User: An aspartate in a loop of this target, a cytoplasmic protein from Hyphomicrobiales, meets both helices of a 63-residue minibinder.

Target: MNRQELERAQSHSVHNRAELETSRRCGCFHCESVFTASAVLHWTDRSRVQGEWTALCPSCGIDSVIGDAAGFGMSPVFLREMKDRWFGSGRA

Starting binder: QEEERLRFKKSFKNFKQKMFARIYETFGGESPESLETFIELREALEEAMYNLFERWFNKKLNQ

Co-folded model of the target and the binder:
């Protein structure tokens, strides 16, 4: 992915409850797990507009969750490229 | 002025994402109990940070 695509994808990891609930698969680009929106137990950025809440990953608790309704497939390559861009690849 | 507020909020959210990843990696928990403790810490810190950010940004707008 190019830089603009990586940044666009990351912008879908915030205020995304409504988008996740319309996604078939969700992925975390910190721990690289894949799940459905129903697995999300915790939310941050909680305002009076529930659809604008931000998901926390059910495995690692990081606000790095994207749903495929954003236009990105939840493939291992996609999640690894996102992980490398946003969290660095210095740790295996 | 609203554009500046939105830009700052976007930058702050990116900072939070990296900061909490670093905290998670430093205290690393593979147990459900460790994850729940991390989420409790995160919620407390985010509330404090959000309140301070709103105060600071409102002060900046009045200058």
């Amino acid at each position: 992915m190019n830089r603009q695509e990586l940044e666009r994808a990351q912008s879908h990891s915030v205020h995304n409850r409504a988008e996740l609930e319309t996604s078939r698969r969700c992925g975390c680009f910190h721990c690289e797990s894949v799940f459905t929106a129903s697995a999300v137990l915790h939310w941050t950025d909680r305002s009076r507009v529930q659809g604008e809440w931000t998901a926390l990953c059910p495995s690692c608790g990081i606000d790095s969750v994207i749903g495929d309704a954003a236009g990105f497939g939840m493939s291992p390559v996609f999640l690894r490229e996102m992980k490398d861009r946003w969290f660095g690849s210095g740790r295996a | 002025q609203e554009e500046e507020r939105l830009r700052f909020k976007k930058s702050f959210k990116n900072f939070k994402q990296k900061m909490f990843a670093r905290i998670y990696e430093t205290f690393g928990g593979e147990s459900p109990e460790s994850l729940e403790t991390f989420i409790e810490l995160r919620e407390a810190l985010e509330e404090a940070m959000y309140n301070l950010f709103e105060r600071w940004f409102n002060k900046k707008l009045n200058q």

How do they fit together?

Reply: That is target Asp63, reached by binder Gln17 in helix 1 and Arg42 in helix 2. Every structure and outcome here is predicted, with nothing measured. Each candidate adds substitutions to the template, the best binder so far.

User: Binder Phe20 in helix 1 grazes target Ile62, and binder Leu35 in helix 2 rests on target Ser59 and Cys60. Claim: F20I/L35M improves on the template. Agree or disagree?

Reply: Disagree; it is predicted to bind far worse. No reliable pose emerges, so contacts cannot explain the loss or implicate either substitution.

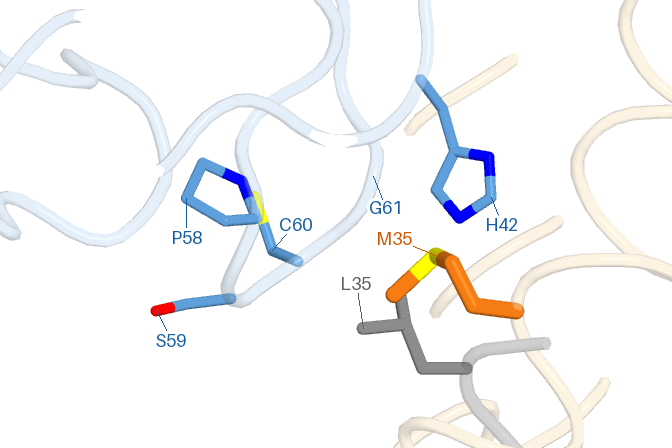
L35M near target Ser59 and Cys60, with the old side chain gray, the new one orange and target residues blue. These views use one predicted model apiece and draw its polar contacts as dashes; some don't hold up in repeat predictions, and the text doesn't count them.

User: Binder Glu2 in helix 1 has no lasting target contact. Is E2R a help, a hindrance or neither?

Reply: Neither, really, as modelled. Arginine makes no steady contact either, which probably explains why reversing the charge matters little.

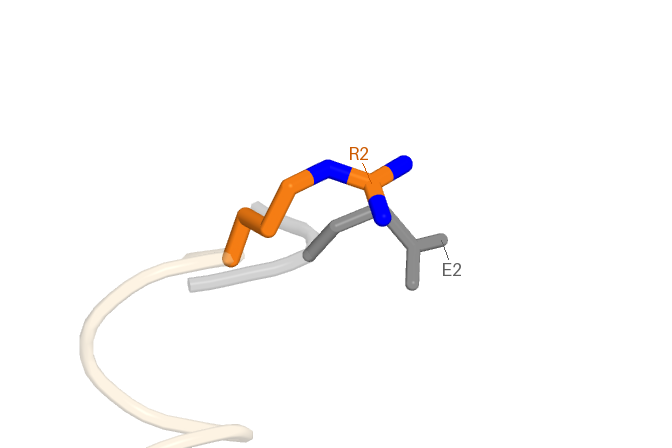
E2R, with the old binder overlaid on the new pose and no target residue close enough to draw.

User: Binder Glu46 in helix 2 touches and hydrogen-bonds target Thr44, near the like-charged Asp45. Is binding better with E46K?

Reply: No, it is predicted to be worse. Lysine keeps the hydrogen bond and forms a salt bridge with target Asp45, but binder Lys16 switches from Asp45 to target Asp63. That rearrangement may offset the new attraction.

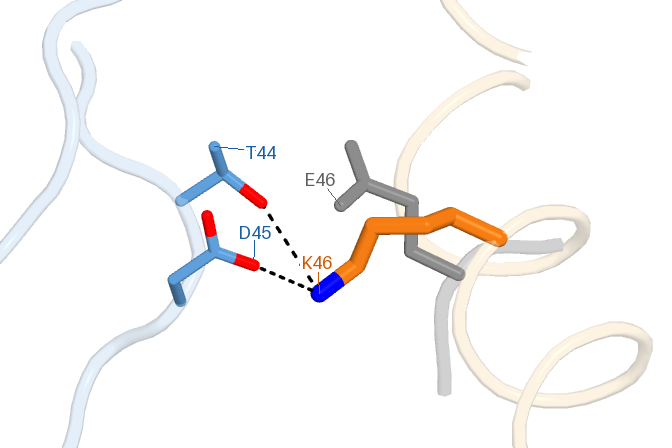
E46K beside target Thr44 and Asp45.

User: Does F20V, replacing the ring that skims target Ile62, enhance binding?

Reply: No, it greatly reduces predicted binding, although valine sits against Ile62. The contacts don't explain this; perhaps the ring supports the binder's fold, or a beta-branched residue suits the helix poorly.

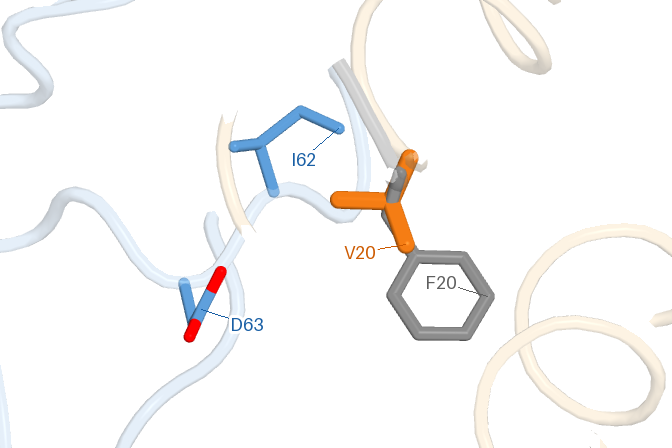
F20V near target Ile62 and Asp63.

User: In helix 2, binder Ile39 leans on target His42, and binder Glu46 on target Thr44. Would I39N/E46Y bind less well than the template?

Reply: Yes, far less well by prediction, with no dependable pose. Lost nonpolar packing or tyrosine's bulk could be responsible, but their effects cannot be separated.

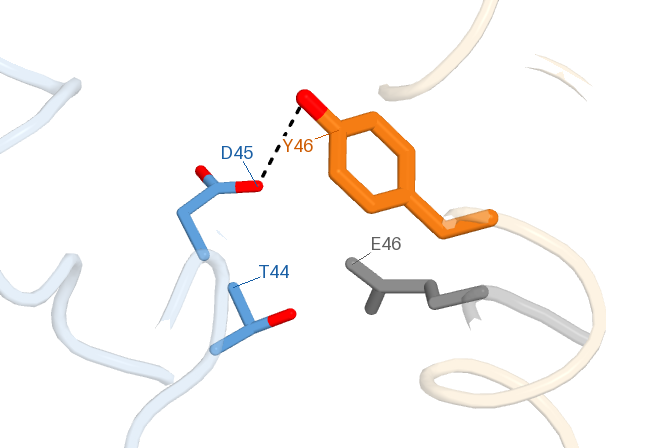
E46Y with target Thr44 and Asp45.

User: Binder Lys10 in helix 1 has no steady partner. Claim: K10L makes a better binder. Agree or disagree?

Reply: Disagree; computed binding is about equal. Leucine reaches target Glu7 and Gln10, but the salt bridge from binder Lys16 to target Asp45 disappears amid other shifts. Gains and losses may cancel.

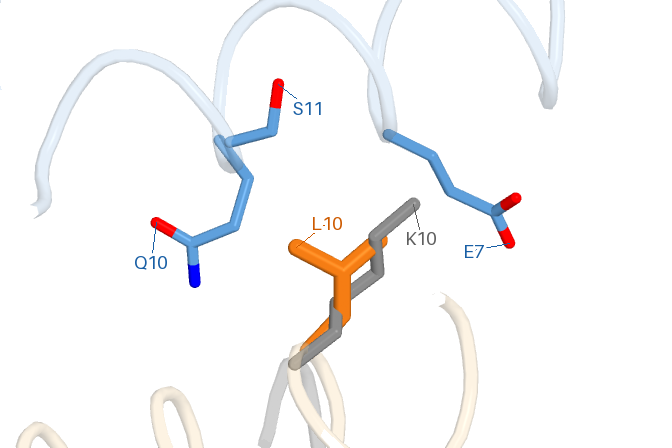
K10L near target Glu7 and Gln10, with the old binder overlaid on the new pose.

User: Binder Tyr24 in helix 1 lies against target His30 and Cys60. What is your verdict on Y24R?

Reply: A help, the prediction says, and this candidate becomes the template. Arginine hydrogen-bonds the backbone of target Cys60, suggesting that a long hydrogen-bond donor suits this loop better than a ring.

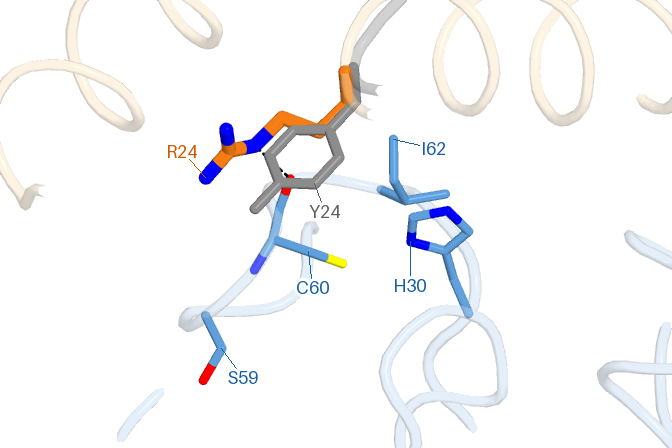
Y24R near target His30 and Cys60.

User: Binder Glu4 in helix 1 lacks steady contacts, while binder Glu46 bonds to target Thr44. Is binding better with E4I/E46K?

Reply: No, it is expected to be worse. Binder Ile4 finds no partner, and Lys46 again pairs with target Asp45. Since E46K also loses alone, it is the likelier cause.

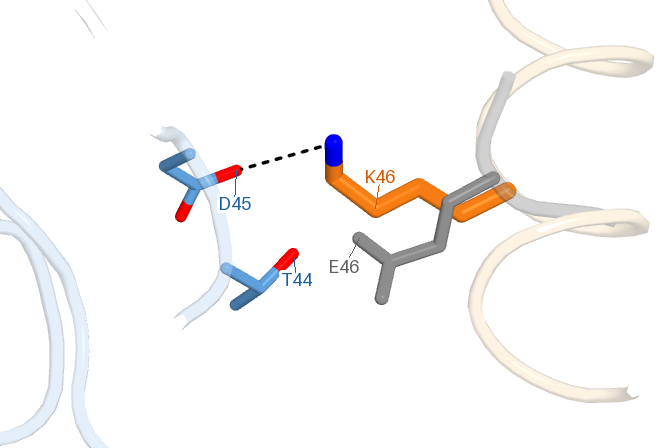
E46K next to target Thr44 and Asp45.

User: Binder Gln17 hydrogen-bonds target Gln10, Ser13 and the Asp63 backbone, and touches Phe29, Asp63 and Phe87. Binder Glu54 in helix 2 has no stable contact. Does Q17L/E54L enhance binding?

Reply: Yes, it enhances predicted binding, and both substitutions join the template. Binder Leu17 nestles among target Gln10, Phe29, Asp63, Ser64 and Phe87, while binder Leu54 stays unengaged. This partly aromatic pocket probably prefers a nonpolar occupant, though neither substitution is tested alone.

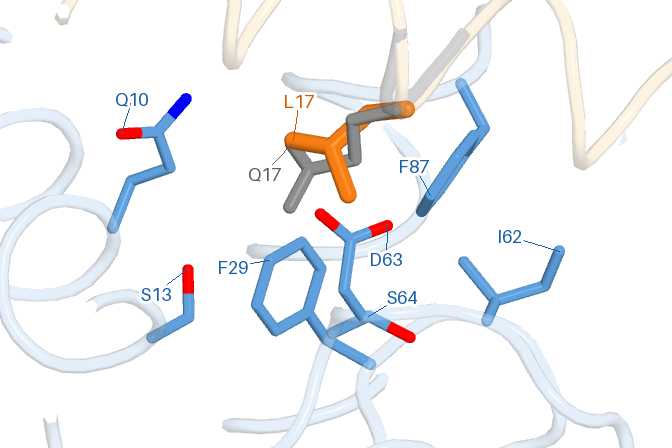
Q17L among target Gln10, Phe29, Asp63, Ser64 and Phe87.

User: Binder Phe20 still only brushes target Ile62. Would F20I alone bind less well?

Reply: Yes, less well, as modelled. Isoleucine packs against Ile62, while binder Leu17 loses target Gln10. As with valine, closer contact apparently fails to compensate for trading the ring for a beta-branched side chain.

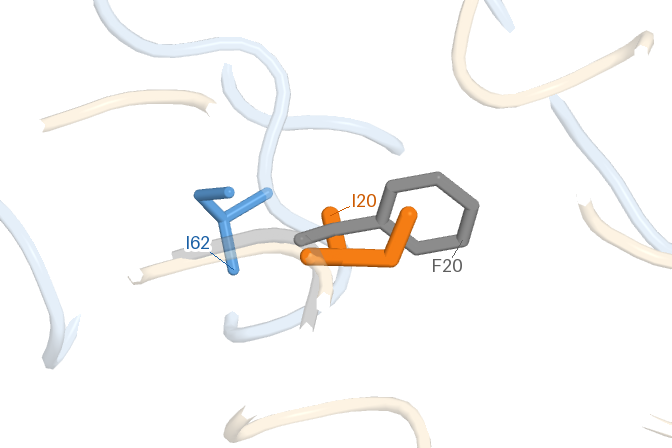
F20I beside target Ile62.

User: Binder Asn14 in helix 1 skims target Gln10 and Trp86, and binder Leu17 fills the pocket by target Phe29 and Phe87. Claim: N14Y/L17E beats the template. Agree or disagree?

Reply: Disagree; predicted binding is far worse. Tyrosine meets target Trp86, but glutamate retains packing only with Phe87 and lies near the negative Asp63. Repulsion and lost packing are plausible causes.

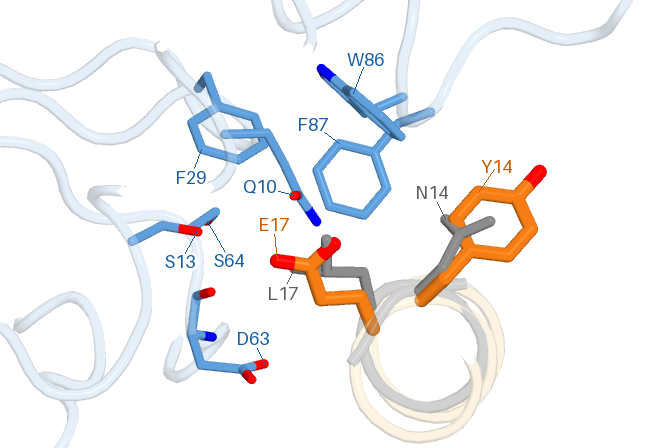
N14Y/L17E near target Phe29, Asp63, Trp86 and Phe87.

User: Binder Glu36 in helix 2 hydrogen-bonds target His42. Is E36K a help, a hindrance or neither?

Reply: Neither, by prediction. Lysine holds no steady contact, so that hydrogen bond seems dispensable.

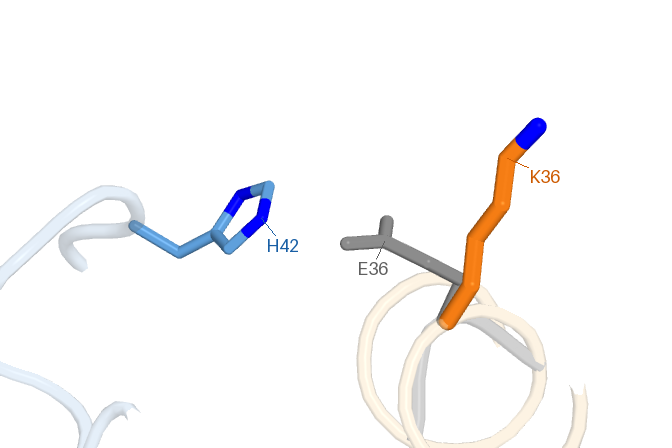
E36K near target His42.

User: Binder Ala21 in helix 1 sits against target His30 and Phe87, and binder Tyr50 in helix 2 against target Arg48. Is binding better with A21V/Y50L?

Reply: No, computed binding is worse. Valine adds contact with target Ile62, but leucine loses Arg48, and binder Lys13 lets go of target Ser13. Either crowding by valine or losing tyrosine could be responsible.

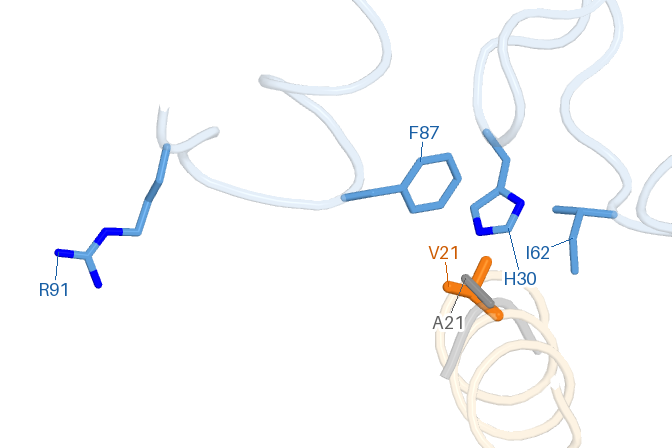
A21V among target His30, Ile62 and Phe87.

User: Binder Leu35 covers target Ser59 and Cys60. Does L35Q enhance binding?

Reply: No, it reduces predicted binding. Glutamine still touches Cys60 and hydrogen-bonds the Ser59 backbone, but binder Leu17 loses target Phe29. The new bond may not repay the cost of taking an amide out of water.

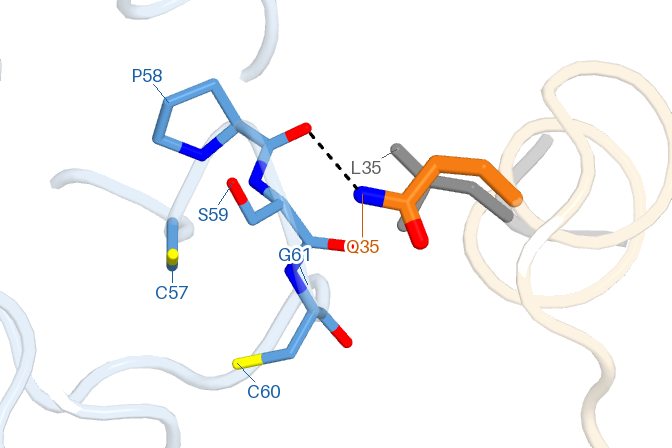
L35Q beside target Ser59 and Cys60.

User: In helix 1, binder Asn14 lightly touches target Gln10 and Trp86, and binder Glu25 hydrogen-bonds target His30. Would N14Y/E25D bind less well?

Reply: No, about as well, as modelled. Tyrosine rests on Trp86, and aspartate keeps the His30 bond. This tolerance points to L17E as the likely problem in N14Y/L17E.

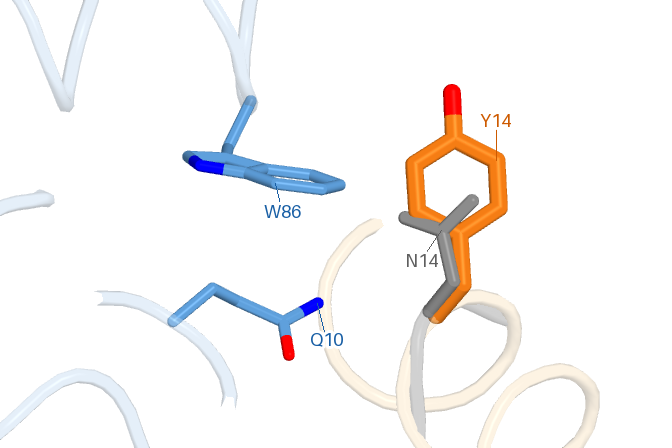
N14Y near target Gln10 and Trp86.

User: The template retains Glu25, bonded to target His30. Claim: E25K makes a better binder. Agree or disagree?

Reply: Agree, it is predicted to bind better and becomes the template. Lysine drops that bond and merely grazes target Ala92, so the contacts leave the gain unexplained.

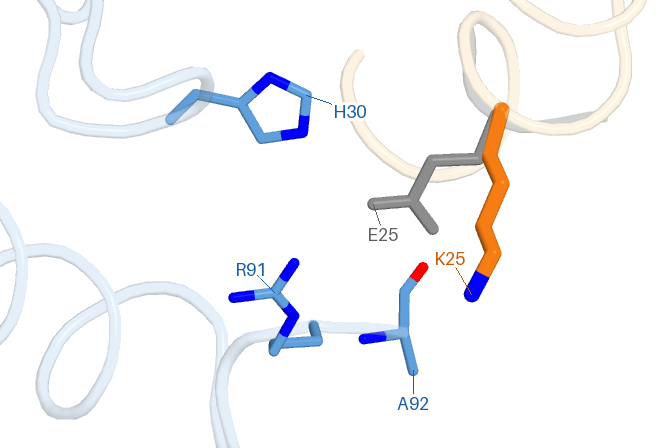
E25K near target His30, Arg91 and Ala92.

User: Binder Lys13 in helix 1 touches and hydrogen-bonds target Ser13, forms a salt bridge with Asp63, and bonds to both their backbones. What is your verdict on K13M?

Reply: A large hindrance to predicted binding. Methionine touches only target Val14, and binder Leu17 loses target Gln10. Lysine's charged tip probably anchors a polar network that methionine cannot sustain.

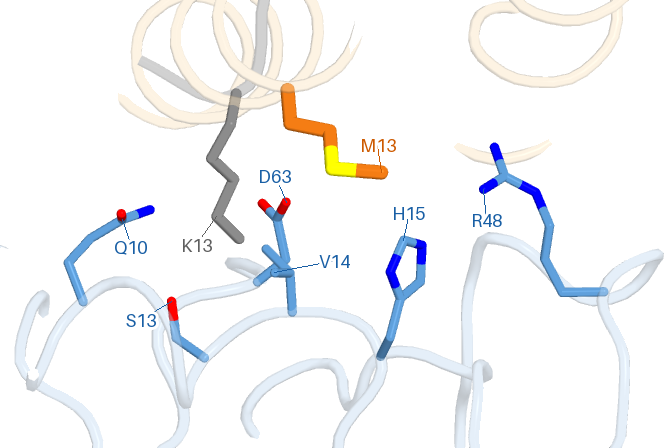
K13M near target Ser13, Val14 and Asp63.

User: Which design is best overall?

Reply: The one carrying Q17L/Y24R/E25K/E54L. It is predicted to bind far better than the start, with a confidently modelled interface.

Final binder: QEEERLRFKKSFKNFKLKMFARIRKTFGGESPESLETFIELREALEEAMYNLFLRWFNKKLNQ

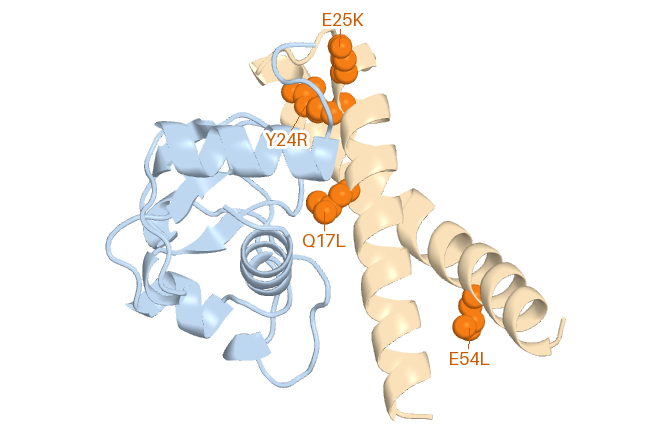
The final complex, with the target pale blue, the binder pale orange and side chains differing from the start as orange spheres.

User: What does this target want from a binder?

Reply: The predictions favor nonpolar packing flanked by positive hydrogen-bond donors. On binder helix 1, that means Lys13 for target Ser13 and Asp63, probably leucine at 17 for target Phe29 and Phe87, and Arg24 for the target Cys60 backbone. They also favor binder Phe20 and Lys25, despite scant contact.

On helix 2, they favor leucine over glutamine at 35, and glutamate over lysine at 46. Binder Phe38, Ile39 and Arg42 complete the modelled interface, the first two by packing and the last by pairing with target Asp63, though none is varied alone.

They argue against beta-branched residues at binder position 20, removing the charge at 13 and, less certainly, an acid at 17 or extra bulk at 21. An added salt bridge or hydrogen bond does not by itself ensure better predicted binding.